# Side-chain replacements in a minibinder against a tautomerase domain protein

The target was a 4-oxalocrotonate tautomerase domain-containing protein from Oceanospirillaceae.

Target sequence: MPFIHIKSLPFETAIDIQPVVEAITLDFAKGTDVAAEHVSATWEFFNAGHYAVAGKAPKYQPENSHPILVDLLAPDFHSKAHIEKMLSIVAESVSKRLGVSINNIFVNHRQAATGMVFDQGKVVRW

Starting binder sequence: GLSQSEQARDIIERYSAEAARAGSLEEAERVGERGVAEWRELNPDVADYAVDYMRNYTRSAWRRAN

Predicted structure:
């Protein structure tokens, strides 16, 4: 199952995050041909000033100097080509749903190994 | 031999390649089910969502090729 964790500074103009994370899970499921029940997305705001790039830690999320940070956790049975597709879909979805430039989005993929996930009451293997 | 994760990637890759060459979506779905059966034989504890990905990947491979 992928877990998509999105982090940014606060937005100066408030954004309702609930419909955004809901839409991101559906965009991901559609783009990768996976059932939506397998997709989780979470959002977290840094405290103002708690994200620095090049010596600058602003109060609000800048348009282009501080990428929105995304962690993509997926099982290690996906091929390189599948992972590249997932990265693109996540970046495109975040860009579309937040109305931010795709050039200001950073996505890092991390793998979950078989036997290293507890889910639905058990250690999960593949 | 291959690790469990390497075996999983190998099964997905092989059956996706075969599914892409199938003559119909229904044939590609049958290819996917053969892949699931091989995976379950190698790993009887394989998670349901993992085999769902296998099925989705074989269908997607066919659609991209056709």
């Amino acid at each position: 199952m992928p877990f998509i964790h999105i982090k940014s500074l606060p937005f100066e103009t408030a954004i309702d995050i609930q419909p955004v994370v809901e839409a991101i899970t559906l965009d991901f499921a559609k783009g990768t041909d996976v059932a939506a029940e397998h997709v989780s997305a979470t959002w977290e705001f840094f405290n103002a000033g708690h994200y620095a790039v090049a010596g600058k830690a602003p109060k609000y999320q800048p348009e282009n100097s501080h990428p929105i940070l995304v962690d993509l956790l997926a099982p290690d049975f996906h091929s390189k080509a599948h992972i590249e597709k997932m990265l693109s879909i996540v970046a495109e979805s975040v860009s579309k749903r937040l109305g931010v430039s795709i050039n200001n989005i950073f996505v890092n993929h991390r793998q979950a190994a078989t036997g290293m996930v507890f889910d639905q009451g058990k250690v999960v293997r593949w | 031999g291959l690790s469990q994760s390497e075996q999983a990637r190998d099964i997905i890759e092989r059956y996706s390649a075969e599914a892409a060459r199938a003559g119909s979506l229904e044939e590609a779905e049958r290819v996917g089910e053969r892949g699931v059966a091989e995976w379950r034989e190698l790993n009887p504890d394989v998670a349901d969502y993992a085999v769902d990905y296998m099925r989705n990947y074989t269908r997607s491979a066919w659609r991209r090729a056709n």

All structures and binding effects described here were predicted by computation, and none was measured in a laboratory.

## The binder's first helix and the target's D76–H78 loop

The first step made the replacement I12W in the binder's first helix, and the variant was predicted to bind worse than the starting design. I12 had rested against target F77. With tryptophan there, the binder could not be placed reliably on the target. The large indole may not have fitted the space available to isoleucine.

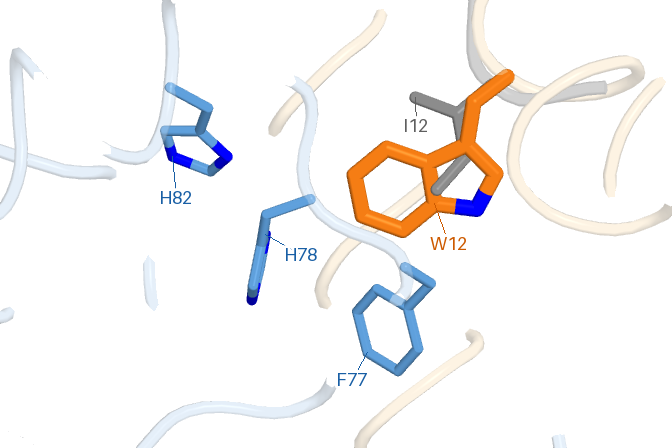
Binder I12W near target F77, H78 and H82, with the old side chain in gray, the new one in orange and target residues in blue. Dashes in these pictures mark polar contacts in a single prediction; a bond that most other predictions lack is treated as absent in the text.

R9K, in the same helix, left predicted binding about the same and was not kept. R9 had hydrogen-bonded to the backbone of target D76 and lain against F77 and H78. Lysine retained only the F77 contact, which suggested that arginine's other interactions added little here.

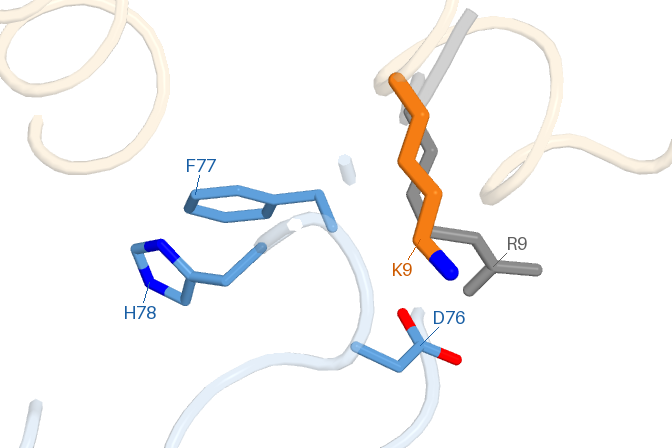
Binder R9K with target D76, F77 and H78.

The next step, S5D, also made no appreciable difference to predicted binding and was set aside. The serine's hydrogen bond to target D76 gave way to a close approach between two negative side chains, and binder Q4 lost its hydrogen bond to target T114. These seemingly unfavorable changes did not explain the neutral result.

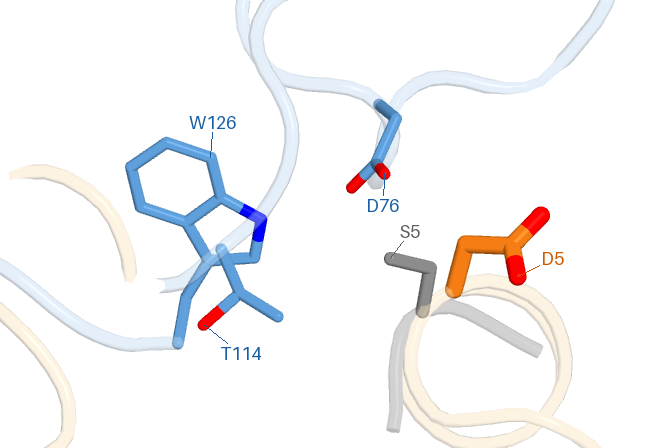
Binder S5D with target D76, T114 and W126.

## The third helix and the loop before it

A50K and S60R were introduced together in the third helix, and the pair was predicted to bind worse. A50 had touched target F77, while S60 had hydrogen-bonded to target D33. No dependable model of the new complex emerged. A long, charged lysine might fit poorly where a methyl group met an aromatic ring, but this step did not separate the two replacements.

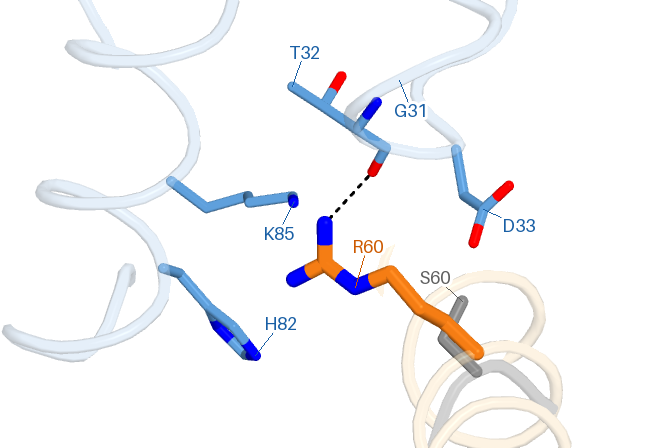
Binder S60R with target G31, T32, D33, H82 and K85.

With D45Q, in the loop before that helix, the binder was predicted to bind about as well as before. Both aspartate and glutamine only grazed target R125, so removing the negative charge probably disturbed little. The starting sequence remained the best design so far.

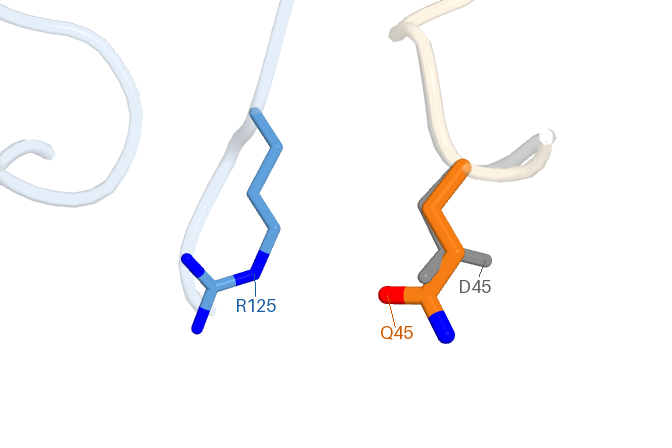
Binder D45Q with target R125.

Y49F, in the third helix, left predicted binding essentially unchanged and was not adopted. The tyrosine had sat among target M1, H38, V124 and W126. Phenylalanine exchanged the V124 contact for target P75 and F77, while binder D52 came near the similarly charged target E37. An aromatic ring without the hydroxyl appeared sufficient in this setting.

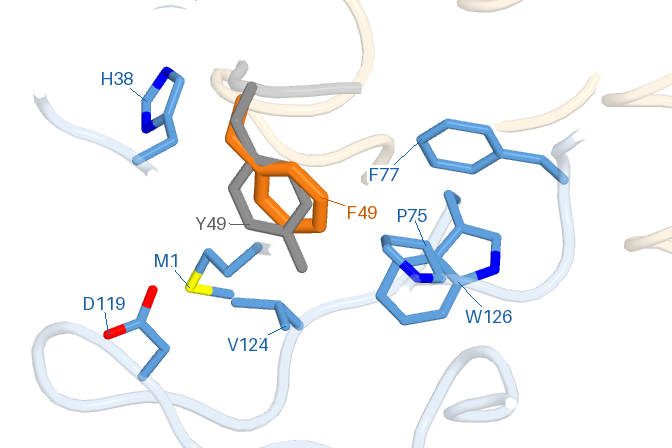
Binder Y49F with target M1, H38, P75, F77, D119, V124 and W126.

## Around target D76, W126 and D33

Back in the first helix, S5Q was predicted to bind neither better nor worse, and serine stayed. In place of serine's hydrogen bond to target D76, glutamine bonded to that residue's backbone and to target Q111. Binder R9 gained a hydrogen bond to the backbone of target H78, while binder Q4 lost its bond to target T114. Such polar contacts may bring little net gain because they compete with water.

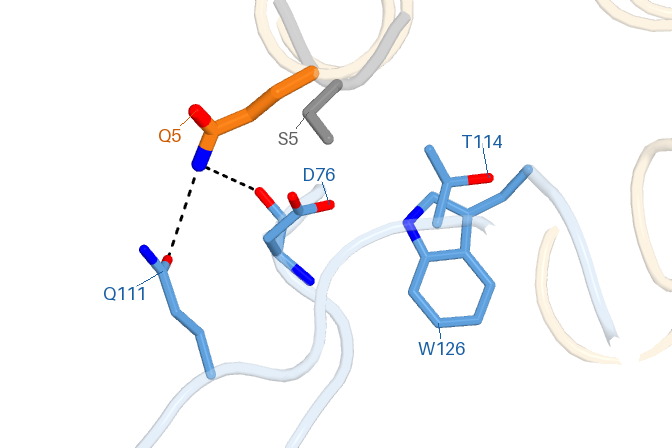
Binder S5Q with target D76, Q111, T114 and W126.

In the second helix, W39Y gave a variant predicted to bind worse. The tryptophan had leaned against target F77 and W126. The tyrosine variant's position on the target was too uncertain to interpret, so the cause remained open, but simply keeping an aromatic ring was not enough.

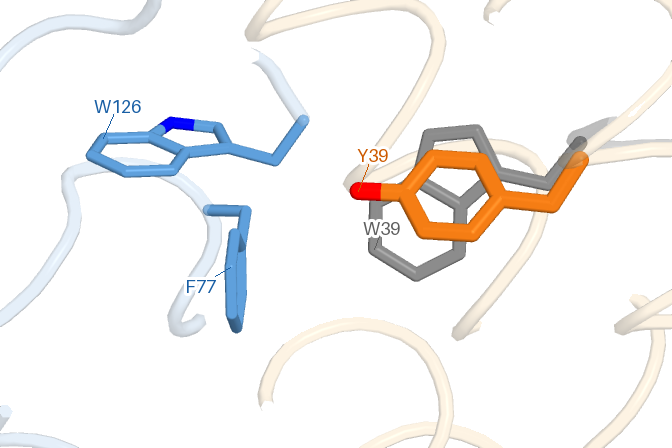
Binder W39Y with target F77 and W126.

S60K, in the third helix, had no clear effect on predicted binding and was dropped. Serine's hydrogen bond to target D33 became a simple contact between lysine and that aspartate. Although the charges were opposite, no salt bridge appeared in the model.

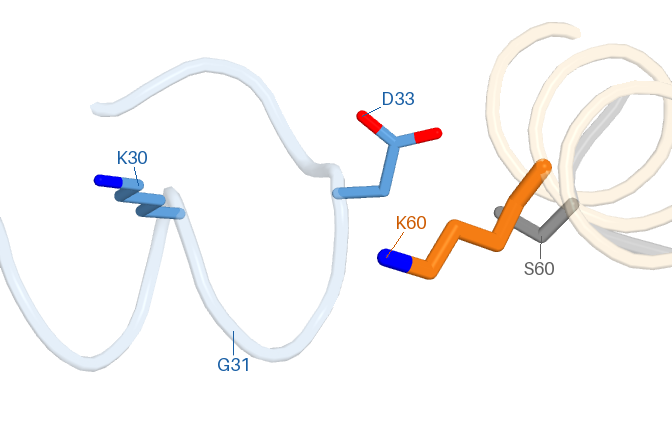
Binder S60K with target K30, G31 and D33.

The next step combined A8L in the first helix with N43V in the loop, and the result was predicted to bind far better. A8 had scarcely reached target F77, whereas leucine lay against both F77 and W126. Valine gave up the asparagine's hydrogen bond to the backbone of target W126 and settled against R125 and W126.

Elsewhere, binder R9 gained a hydrogen bond to the backbone of target H78, binder Q4 left target T114, and binder S5 lost its hydrogen bond to target D76. Covering the target's aromatic rings with nonpolar side chains plausibly outweighed the lost bonds, though neither replacement could be credited alone. Both were carried forward in the new best design so far.

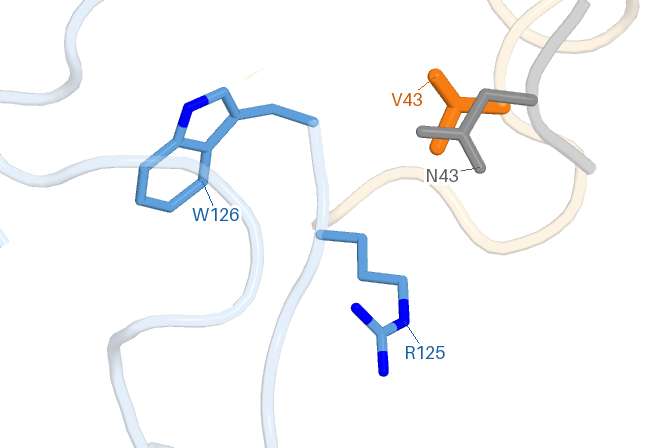
Binder N43V with target R125 and W126.

## Target H38 and the target's C-terminal tail

A47F in the loop and Y49I in the third helix were then added together, and this variant was predicted to bind far worse than the best design so far. F47 preserved alanine's backbone hydrogen bond with target R125 and added contacts with D119, Q120 and V124. In the parent design, binder Y49 had touched target M1, P2, V34, H38, P75, F77 and H78, hydrogen-bonding to the last. Isoleucine reached only H38. Emptying this site was a likely cause, although the bulk of F47 may also have contributed.

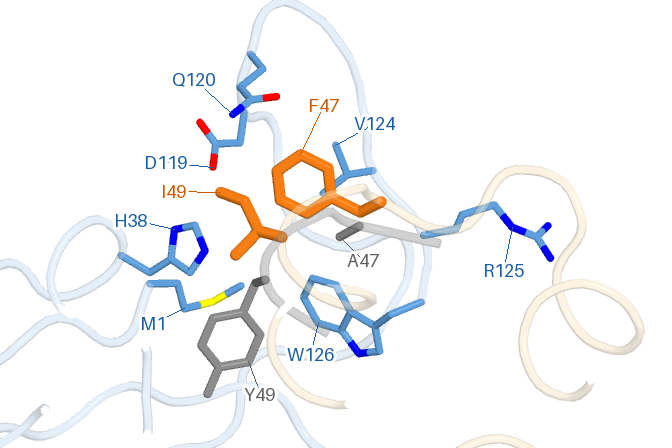
Binder Y49I and A47F with target M1, H38, D119, Q120, V124, R125 and W126.

D52G, in the third helix, was also predicted to bind far worse. Despite lying near the negative target E37, D52 had pressed against target H38 and hydrogen-bonded to it. Glycine made no lasting contact with the target. Losing the H38 interaction probably mattered, and glycine may also have loosened the helix.

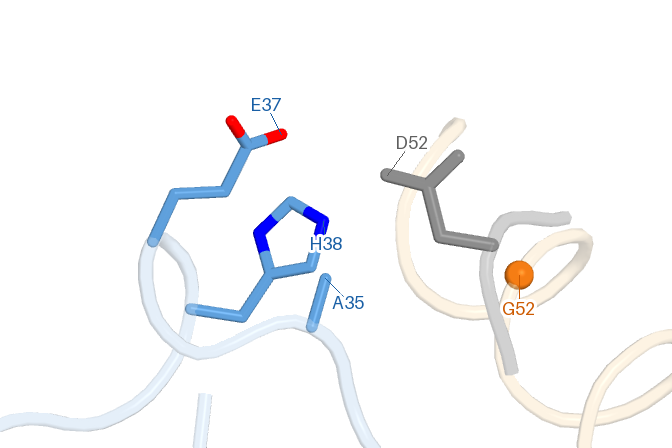
Binder D52G with target A35, E37 and H38.

Near the start of the first helix, Q4F made predicted binding far worse. In the best design so far, Q4 hydrogen-bonded to the backbone of target W126. A phenylalanine side chain cannot make that bond, and it found no stable contact instead. Binder Y53 and Y57 also lost their hydrogen bonds to target H82 and found other partners, so the penalty may have involved a wider shift of the interface.

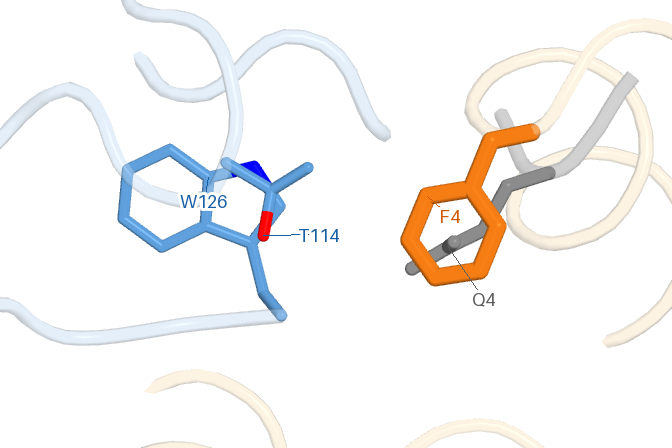
Binder Q4F with target T114 and W126.

## Along the third helix and its approach

The replacement Y53F was predicted to bind better and became part of the best design so far. Tyrosine had contacted target D33, V34, F77 and H78 and hydrogen-bonded to H82. Phenylalanine kept those neighbors and rested against H82 without the bond. This partly nonpolar site seemed to favor a bare ring, perhaps because shielding the hydroxyl from water cost more than its bond returned.

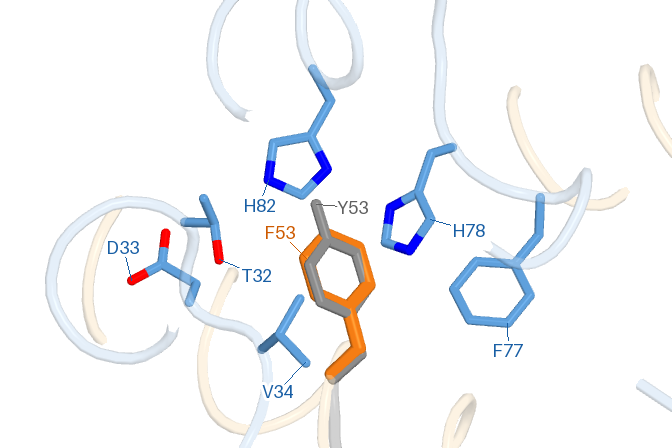
Binder Y53F with target T32, D33, V34, F77, H78 and H82.

On that background, Y49F together with N56S was predicted to bind worse. Binder Y49 now hydrogen-bonded to target D119, a bond phenylalanine could not keep, and binder D48 lost its contacts with target H38 and Q120. S56 preserved the asparagine's hydrogen bond to the backbone of target D33 and added one to that of T32. Since Y49F alone had been neutral earlier, the loss could have reflected the changed background, N56S or the combination.

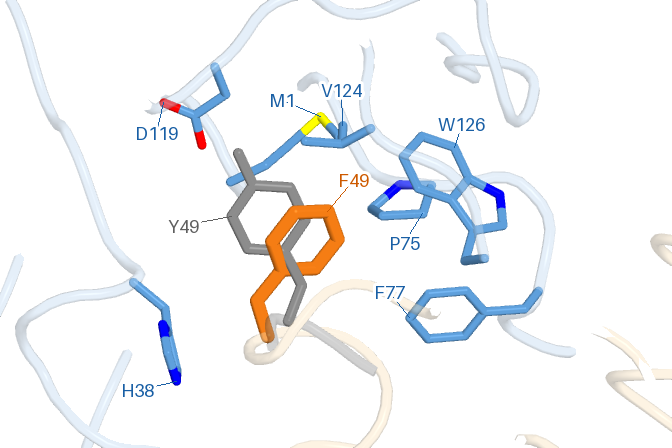
Binder Y49F with target M1, H38, P75, F77, D119, V124 and W126.

Just before the helix, A47P worsened predicted binding. Alanine had formed a backbone-to-backbone hydrogen bond with target R125. Proline touched target V124 and W126, but that bond disappeared, as did binder D48's contacts with target H38 and Q120. Proline lacks a backbone NH and restricts the chain's shape, and either property could have disrupted the pairing.

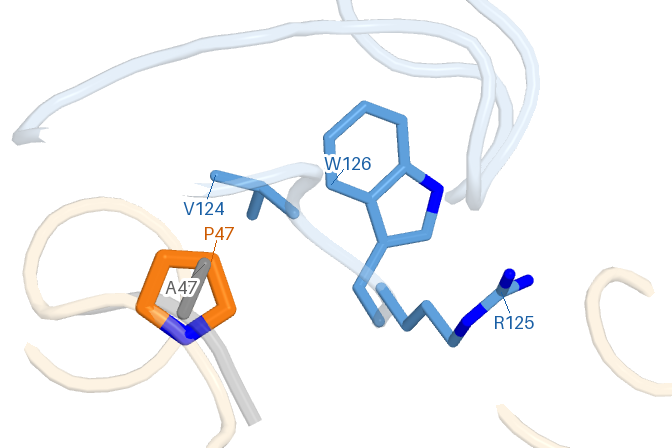
Binder A47P with target V124, R125 and W126.

With D52L, the binder was predicted to bind far worse. Leucine still touched target H38 and removed the like-charge pairing with target E37, but it could not reproduce aspartate's hydrogen bond. Binder D48 and Y49 also lost their bonds to target Q120 and D119, and a new salt bridge from binder D45 to target R125 did not compensate. Together with D52G, this suggested that H38 needed a polar partner here.

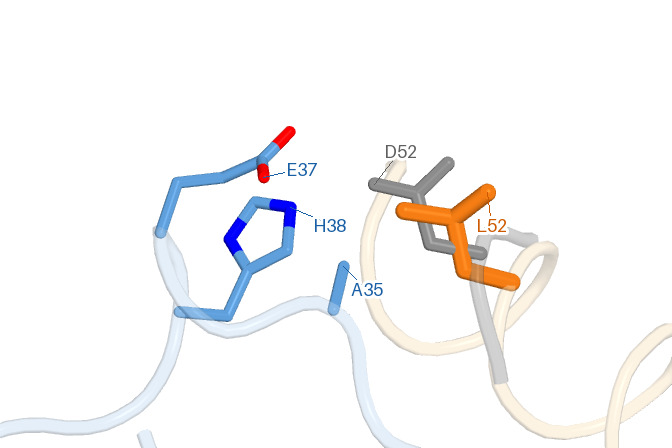
Binder D52L with target A35, E37 and H38.

## The margins of the target's F77–W126 patch

W39I, in the second helix, was predicted to bind better and was carried forward. Tryptophan had contacted target F77 and W126, whereas isoleucine had no persistent contact with the target. Elsewhere, binder E13 gained a hydrogen bond to target S79. The contacts at position 39 did not explain the gain. A compact aliphatic side chain may have let the helices settle in a way that neither tryptophan nor tyrosine allowed.

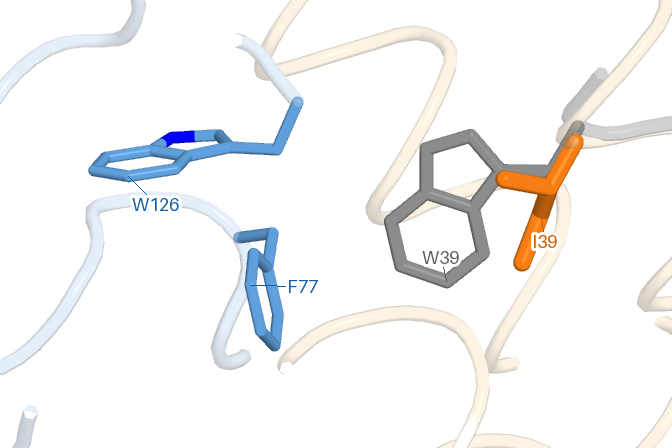
Binder W39I with target F77 and W126.

S5D in the first helix, paired with D45S in the loop, was predicted to bind worse than the best design so far. S5 had touched target D76, and aspartate brought a like charge beside it. Binder position 45 remained at the fringe of target R125, while binder E13 lost its bond to target S79. Repulsion may have contributed, but S5D alone had been neutral in the starting design, so the cause stayed uncertain.

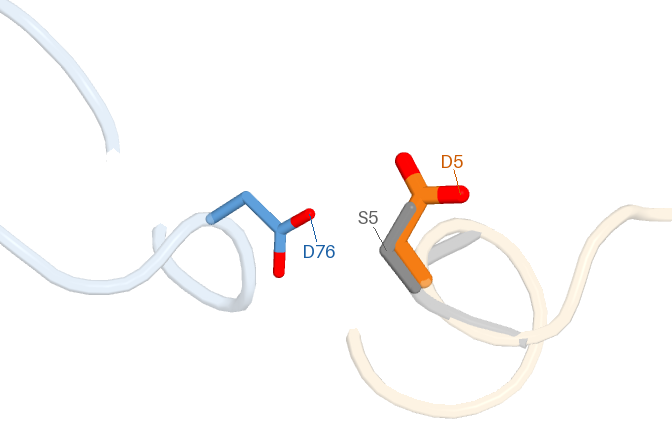
Binder S5D with target D76.

## The interface as a whole

The best design overall carried A8L, W39I, N43V and Y53F. It was predicted to bind far better than the starting design, and its interface was modelled with confidence.

Final binder sequence: GLSQSEQLRDIIERYSAEAARAGSLEEAERVGERGVAEIRELVPDVADYAVDFMRNYTRSAWRRAN

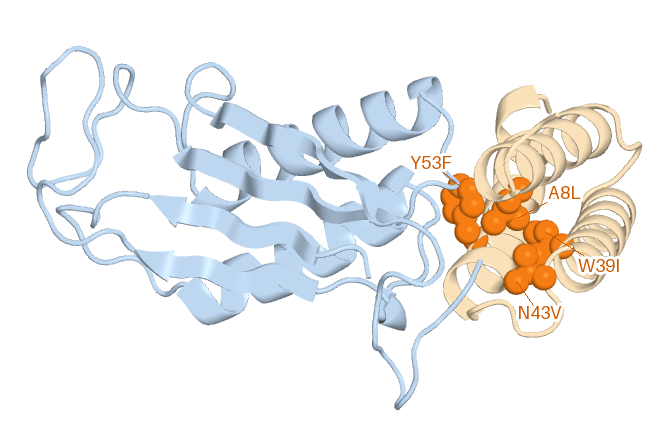
The final complex, with the target in pale blue, the binder in pale orange and side chains that differ from the start as orange spheres.

The predictions favored a binder that covered target F77 and W126 with small or medium nonpolar side chains, supplied by L8, I12, V43, V46 and A50. Nearby, binder position 39 did best with isoleucine, apparently indirectly. In the third helix, they favored aromatic rings at position 49, beside target M1 and H38, and at position 53, where phenylalanine outperformed tyrosine against target V34, F77, H78 and H82.

The favored polar contacts joined binder D52 to target H38, binder Q4 to the backbone of target W126, and the backbone of binder A47 to that of target R125. Binder positions 5, 9, 45 and 60 tolerated the single polar replacements tried.

On the binder, the predictions argued against tryptophan at 12, tyrosine at 39, phenylalanine at 4, proline at 47, and glycine or leucine at 52. They also disfavored, as pairs, A50K with S60R, A47F with Y49I, Y49F with N56S, and S5D with D45S. Overall, they favored a close nonpolar fit around the target's aromatic residues that left the hydrogen bonds to its H38 and C-terminal backbone intact.